A binder at this site had to cover greasy side chains without stranding the polar groups among them: acidic residues, serine hydroxyls and exposed stretches of backbone. The target was a WGR domain-containing protein from a Poribacteria bacterium, possibly just one domain of it, and the binder was a nanobody. All structures and binding outcomes here were computed, not measured.

Target sequence: MYTYEEIEFRIPVREGFYNYRQKVSPAYLVIDIDIPWASIVVHRKPGKPDDRWYVSEFSTGGSINIPKSTSRDEAVQHAVAKIRQLGREGYQKGLL

Starting nanobody: EVQLVESGGGLVQAGGSLRLSCVASGITDNLEDVAWYRQPPGNERDWVATIIMKYPRYADSVKGRFTVSRDNAKNTLYLQMNSLEPEDTATYYCWDKRRQIWGQGTLVTVSS

Structure prediction before any mutation:
Amino acid sequence: MYTYEEIEFRIPVREGFYNYRQKVSPAYLVIDIDIPWASIVVHRKPGKPDDRWYVSEFSTGGSINIPKSTSRDEAVQHAVAKIRQLGREGYQKGLL
Amino acid sequence: EVQLVESGGGLVQAGGSLRLSCVASGITDNLEDVAWYRQPPGNERDWVATIIMKYPRYADSVKGRFTVSRDNAKNTLYLQMNSLEPEDTATYYCWDKRRQIWGQGTLVTVSS
């Protein structure tokens, strides 16, 4: 079980020839993941909503690739597992 | 261009306290996800503390002794270090995760 703080959050998106940052809502900073060097946000898809939760890195908005997840806790669990698999060095390189 | 400058390091006896500052210049937005790292002599750079928005997190070795805080009006990150031990001797660096830039570092020496 995780602690969440609702925040205003934007992720990088590509729409045709344009790259920009788009607000996603709702978005939640995950306060208490047991990975102190990682900062993640669980949120909905930009634009057309679906029934999935997505996870992005807080500072860059870069996506963390996870299996389809229909609850916040499930999405975060998958993201934490992925981040642990990458390790600190792999995670930091992947922020690009 | 963005720069981070640490200050407040120095020589202190074990059990003492220091307050480090990290001032950011050339930014147009707030410091949102920033951290302190330290590099002991002859060793690799280790994570010390992070503050993301209003939420601090700490390495186990410094919990209860160090406090990270931020003053957004001054674009300054602080590290209050109490109950210092010789093992805390290191060069302390601030790091802005969003911009992936490091400061120059400030040396802290804790004598026994």

Residues are numbered sequentially along each chain, not by an antibody scheme. At the outset, the nanobody's CDR2 lay across the target's L29, I31, P36 and F58, while CDR1 and CDR3 met the area around the target's E57 and S59. Every mutation was made in the nanobody, on the best design so far, here called the parent sequence.

## Variant 1: Y55→L

Y55→L, in CDR2, was predicted to impair binding. The tyrosine had hydrogen-bonded to the target's E5 and packed against E5, L29 and I31. Leucine offers neither a ring nor a donor, and the variant could not be placed reliably.

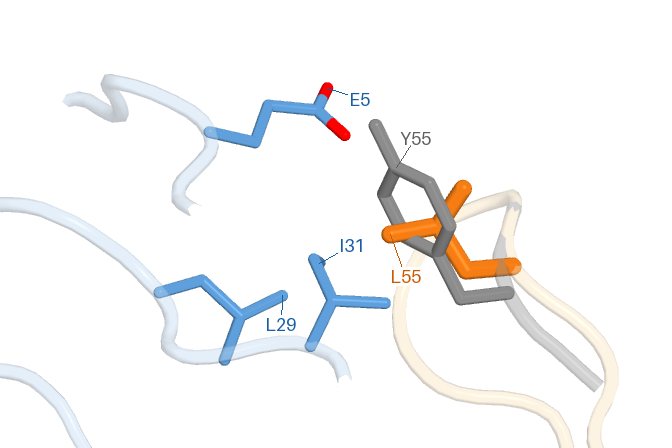
Y55→L beside target E5, L29 and I31, with the old side chain gray, the new one orange and target residues blue. Here and below, any dashes link polar atoms that lie close in one sampled model; a bond that most other predictions lack is treated as absent in the text.

## Variant 2: R98→S

R98→S, in CDR3, scored about level with the parent sequence and was not kept. Arginine had rested against the target's S59, which serine only grazed, so that contact apparently contributed little.

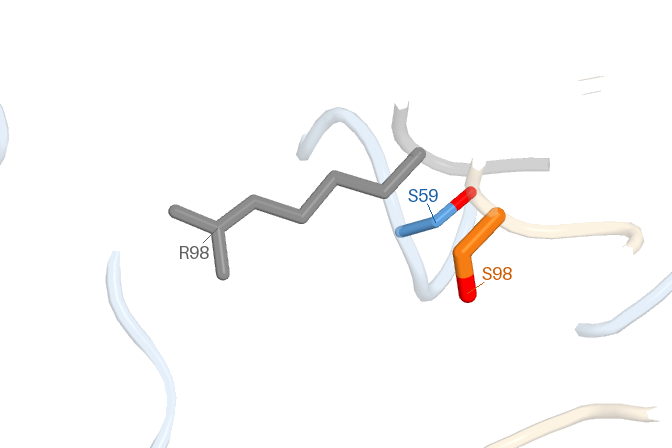
R98→S next to target S59.

## Variant 3: K97→Q

K97→Q, in CDR3, was predicted to boost binding greatly, and it was carried forward. Lysine had formed a salt bridge with the target's E57, whereas neutral glutamine packed against E57 and S59. The framework also engaged: Y37 gained packing and a hydrogen bond with the target's Q92, and W47 met the target's W37. An exposed salt bridge often gains little over solvation, and better seating of the whole nanobody probably outweighed it.

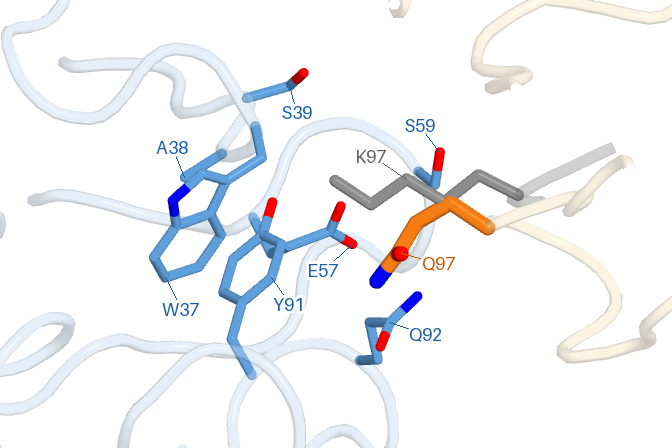
K97→Q among target residues including W37, E57, S59 and Q92.

## Variant 4: Y55→L

On the new parent sequence, Y55→L was predicted to diminish binding sharply. No dependable pose emerged, so the added framework contacts evidently could not replace the tyrosine's hold on target E5, L29 and I31.

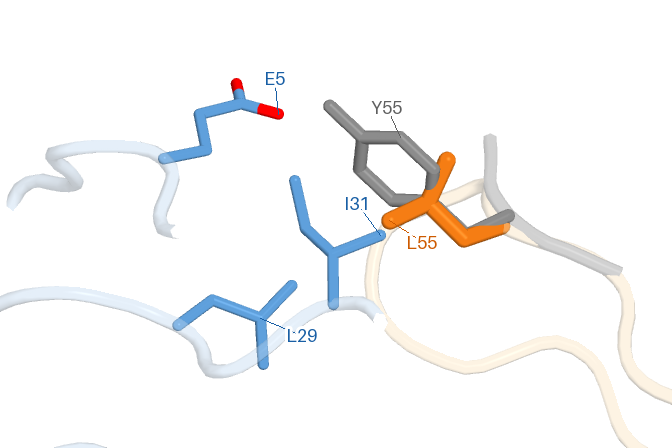
Y55→L laid onto the earlier design's pose, with target E5, L29 and I31.

## Variant 5: Y55→A/R57→K

The CDR2 pair Y55→A/R57→K scored far below the parent sequence. Besides Y55's bond to the target's E5, it put at risk R57's packing on target P36 and its hydrogen bonds to the backbone of V30, I31, P36 and A38. The pose was uncertain, and the two effects could not be separated here.

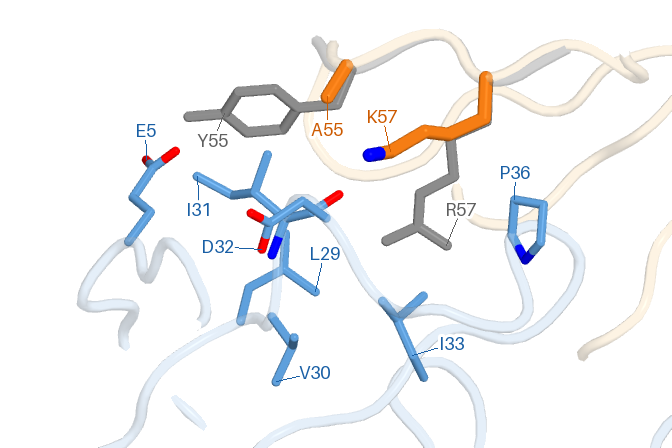
Y55→A/R57→K laid onto the earlier design's pose, with target residues including E5, V30, I31 and P36.

## Variant 6: I52→Y

I52→Y, in CDR2, was expected to reduce affinity substantially. Isoleucine had packed against the target's L29, S39 and F58. Tyrosine kept L29 and S39 and added a hydrogen bond to the V30 backbone, but lost F58. The long ring probably fitted poorly in a space suited to a compact aliphatic group.

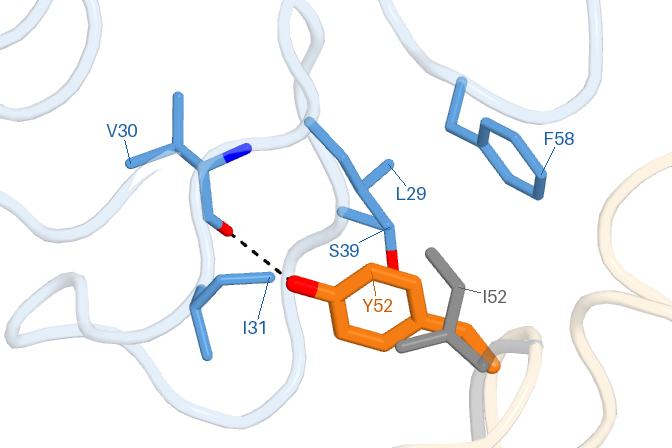
I52→Y with target L29, V30, S39 and F58.

## Variant 7: R57→K

Alone, R57→K was predicted to destabilize the complex severely. Lysine still packed on the target's P36 and bonded to the A38 backbone, but lost the backbone bonds to V30, I31 and P36. Farther off, nanobody Y37, Q100 and W102 lost contacts with the target's Q92, although Q100 picked up target L96. With charge conserved, the likely difference was the guanidinium group, whose spread of donors can bridge carbonyls that a single amine cannot.

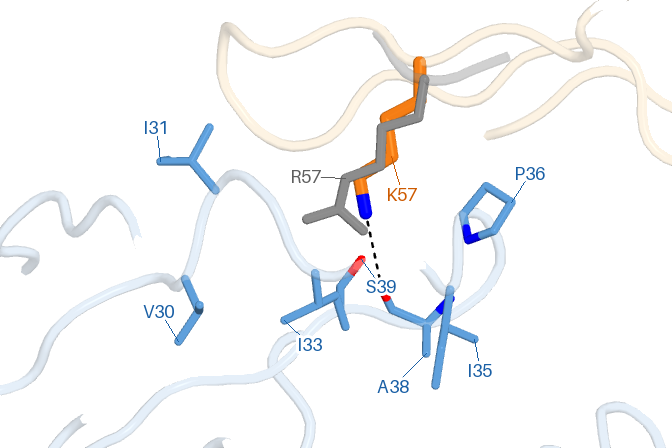
R57→K with target residues including V30, I31, P36 and A38.

## Variant 8: R57→M/Q97→M

R57→M/Q97→M was predicted to impair binding heavily, and its placement was unreliable. Methionine is long but cannot donate arginine's hydrogen bonds to the target backbone. That may have been enough, although replacing the glutamine beside target E57 and S59 could also have contributed.

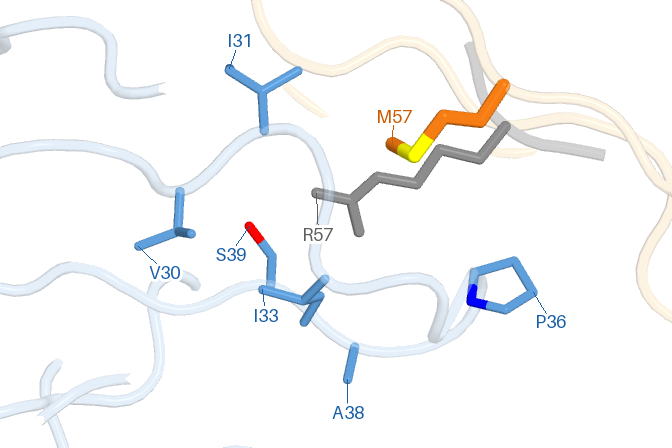
R57→M with target residues including V30, I31, P36 and A38.

## Variant 9: Y55→V

Y55→V scored far below the parent sequence, with no trustworthy pose. Valine is short and cannot hydrogen-bond to the target's E5. As with leucine, hydrophobicity alone seemed insufficient, despite the neighbouring L29 and I31.

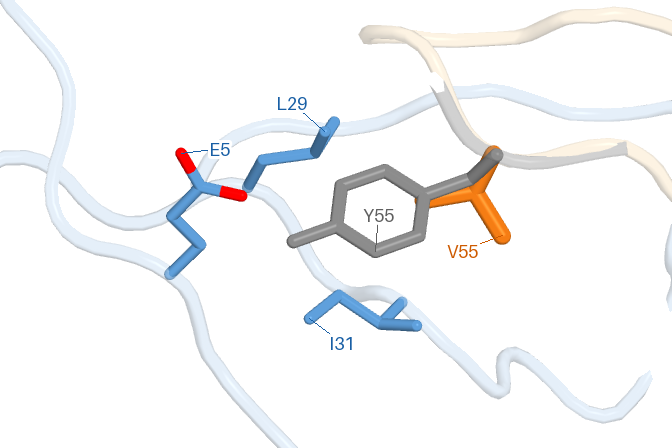
Y55→V laid onto the earlier design's pose, with target E5, L29 and I31.

## Variant 10: T50→S/R57→Y

A large drop in affinity was expected for T50→S/R57→Y, both in CDR2. T50 had only brushed the target's P36 and W37, while R57 had tied together its backbone. Tyrosine's lone hydroxyl was the likelier culprit, but this was a double mutation without a well-defined pose.

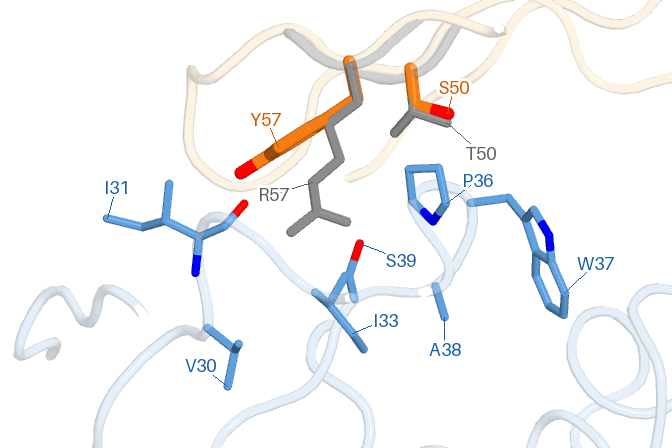
T50→S/R57→Y laid onto the earlier design's pose, with target residues including V30, P36, W37 and A38.

## Variant 11: R57→T

R57→T was predicted to diminish binding drastically, and the nanobody found no convincing position. Threonine is polar but presumably too short to span the target backbone between V30 and A38.

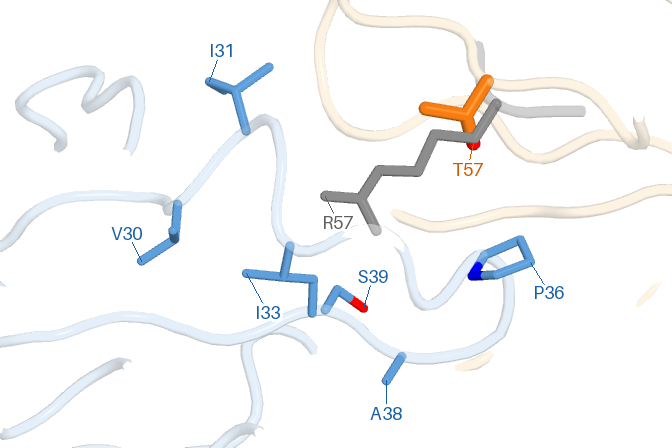
R57→T with target residues including V30, I31, P36 and A38.

## Variant 12: Y55→H

Y55→H was predicted to improve binding, and it joined the parent sequence. Histidine preserved the hydrogen bond to the target's E5 and the packing on I31, while giving up L29. Like tyrosine, and unlike leucine, valine or alanine, it carries a donor on a flat ring, which is probably what this position needed. The contacts did not explain its edge over tyrosine.

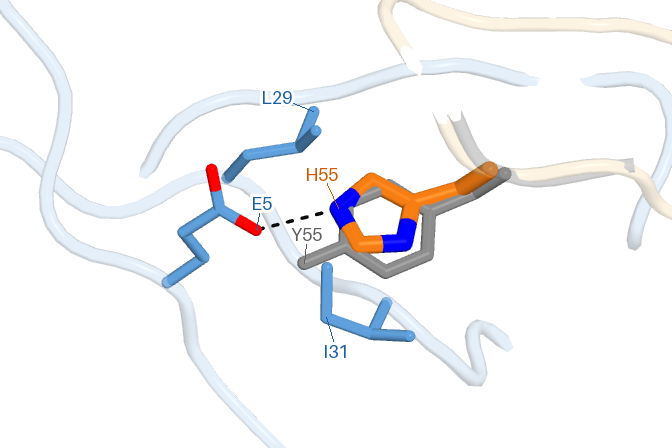
Y55→H with target E5, L29 and I31.

## Variant 13: D33→R/T50→E

D33→R/T50→E was predicted to destabilize the complex markedly. D33, in CDR1, had hydrogen-bonded to the target's S39 and S59 and packed on F58, despite lying near the like-charged E57. Arginine kept S39 but turned to the backbone of P36 and A38, and E50 found no lasting partner. The nanobody shifted, with I52 and M53 gaining contacts around target E5, L29 and I31, while framework Y37 and R45 lost contacts with the target's helical R88 and Q92. Neither mutation could be blamed alone.

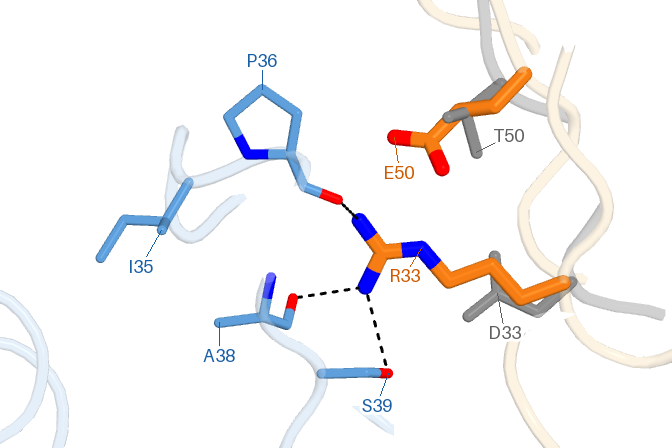
D33→R/T50→E with target I35, P36, A38 and S39, the old binder laid onto the new pose.

## Variant 14: R98→N

R98→N scored far below the parent sequence and gave no reliable pose. The contacts did not account for this: arginine had only skimmed the target's S59, and serine had been tolerated in the starting design. An effect on CDR3 conformation was one possibility.

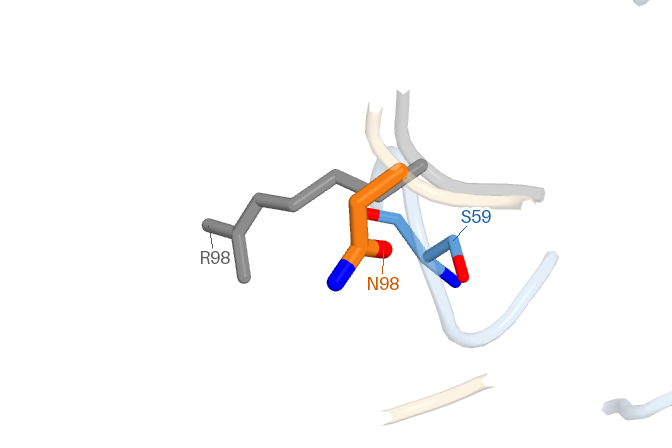
R98→N laid onto the earlier design's pose, with target S59.

## Variant 15: D33→W

D33→W was expected to reduce affinity steeply. Tryptophan packed against the target's W37, A38 and S39, but gave up aspartate's hydrogen bonds to S39 and S59 and its contact with F58. Nanobody R57 gained a bond to the target's I33 backbone, yet framework Y37, R45 and W47 each lost a contact. Along with the arginine variant, this suggested that bulk at position 33 unseats the framework.

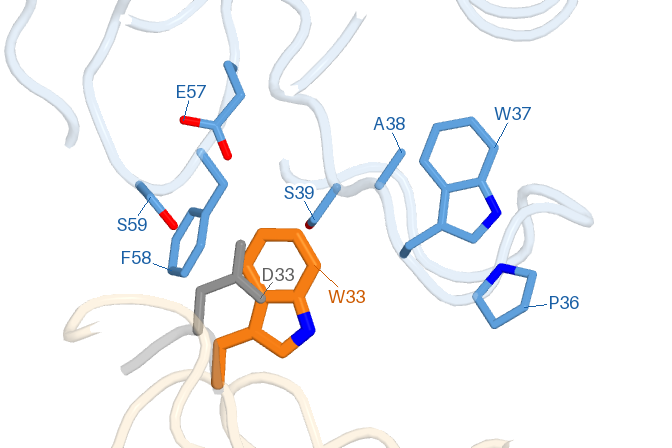
D33→W among target residues including W37, A38, S39, F58 and S59.

## Variant 16: E32→N/Q100→R

E32→N/Q100→R was predicted to stabilize the complex, and both mutations were carried forward. In CDR1, asparagine kept glutamate's packing on the target's F58 and added packing and a backbone hydrogen bond at S59, where D33 traded its own bond for packing. In CDR3, position 100 still packed on the target's K93, but its hydrogen bond moved from the Q92 backbone to that of K93. Q97 also gained bonds to the target backbone at Y91 and Q92. Less negative charge near target E57 may have helped, but neither mutation was tested alone.

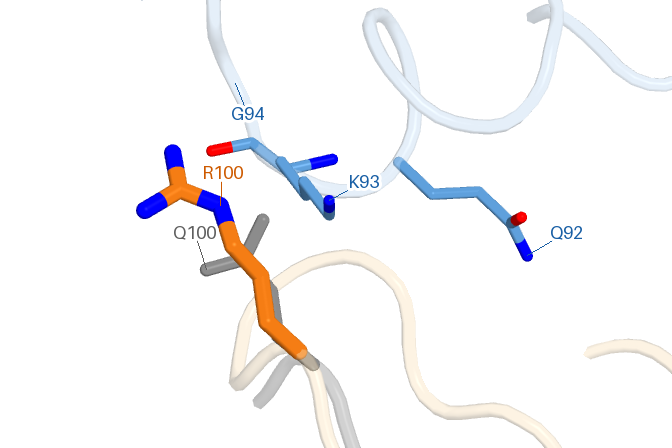
Q100→R with target Q92, K93 and G94.

## Variant 17: I52→V

I52→V left predicted binding essentially unchanged and was not adopted. Valine touched the same target residues, L29, S39 and F58, consistent with a space that accepts compact, branched side chains.

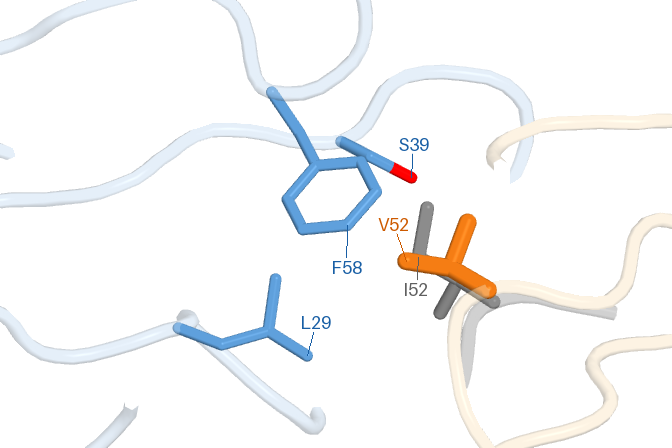
I52→V with target L29, S39 and F58.

## Variant 18: T50→M

T50→M scored on a par with the parent sequence, which stayed as it was. Methionine turned a glancing contact with the target's W37 into real packing, but N32 lost target S59 and M53 lost target I7. The gain and losses may have cancelled.

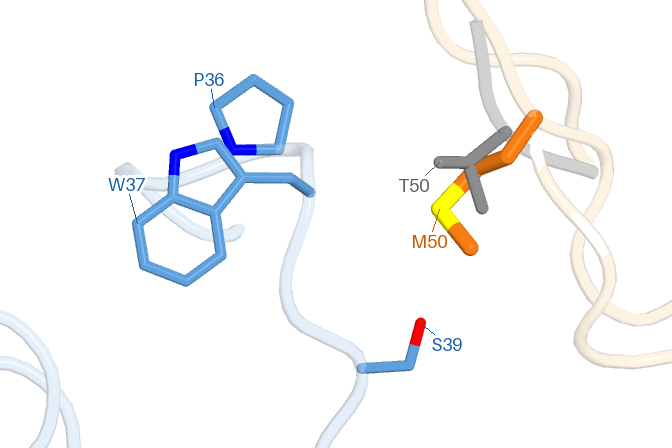
T50→M with target P36, W37 and S39.

## Variant 19: Q97→I

Q97→I was predicted to impair binding severely. Glutamine had packed on the target's S59 and Y91 and bonded to the Y91 and Q92 backbone, which isoleucine's side chain cannot do. Isoleucine settled against F58 and S59 instead, bonding to S59 through its main chain. The pose shifted: nanobody D46 formed a salt bridge with the target's R88, but N32 lost F58 and S59. The amide had probably helped keep the nanobody in register.

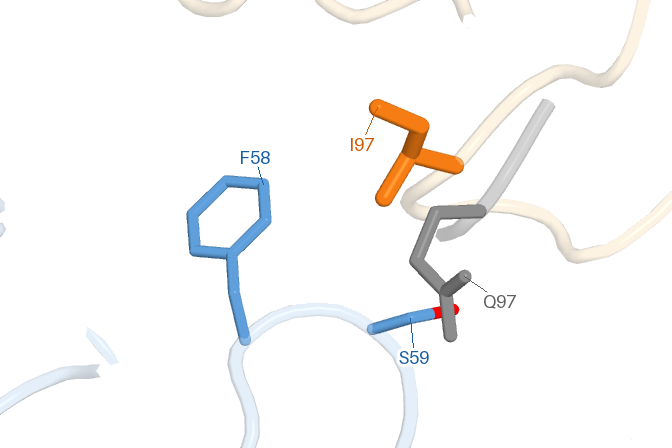
Q97→I with target F58 and S59, the old binder laid onto the new pose.

## What the target wants

The best design was variant 16, carrying E32→N/Y55→H/K97→Q/Q100→R. It scored far above the start, with a confidently predicted interface.

Final nanobody: EVQLVESGGGLVQAGGSLRLSCVASGITDNLNDVAWYRQPPGNERDWVATIIMKHPRYADSVKGRFTVSRDNAKNTLYLQMNSLEPEDTATYYCWDQRRRIWGQGTLVTVSS

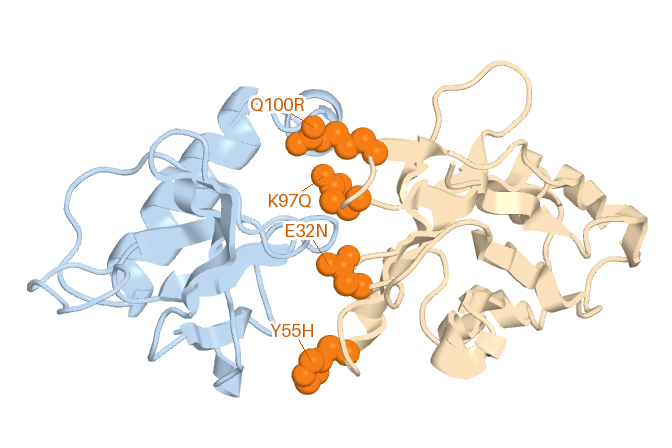
The whole final complex, with the target pale blue, the nanobody pale orange and side chains that differ from the start as orange spheres.

In CDR2, the predictions favored arginine at 57 to bridge the target's backbone, a ring with a donor at 55 facing its E5, and isoleucine or valine at 52 against its L29 and F58. In CDR3, they favored a neutral amide at 97, reaching the target's Y91 and Q92. N32 and R100 were favored as a pair, bonding to the target backbone at S59 and K93. Framework Y37, R45 and W47 extended the interface to the target's R88, Q92, P36 and W37, and framework contacts were lost in several poorly scoring variants.

The predictions argued against replacing R57, even with lysine, and against aliphatic residues at 55, bulk at 33 or 52, and lysine or isoleucine at 97. Position 50 tolerated methionine, while 98 called for caution despite its light contact. Overall, well-placed hydrogen-bond donors, many aimed at the target's backbone, were favored over added hydrophobic bulk or salt bridges.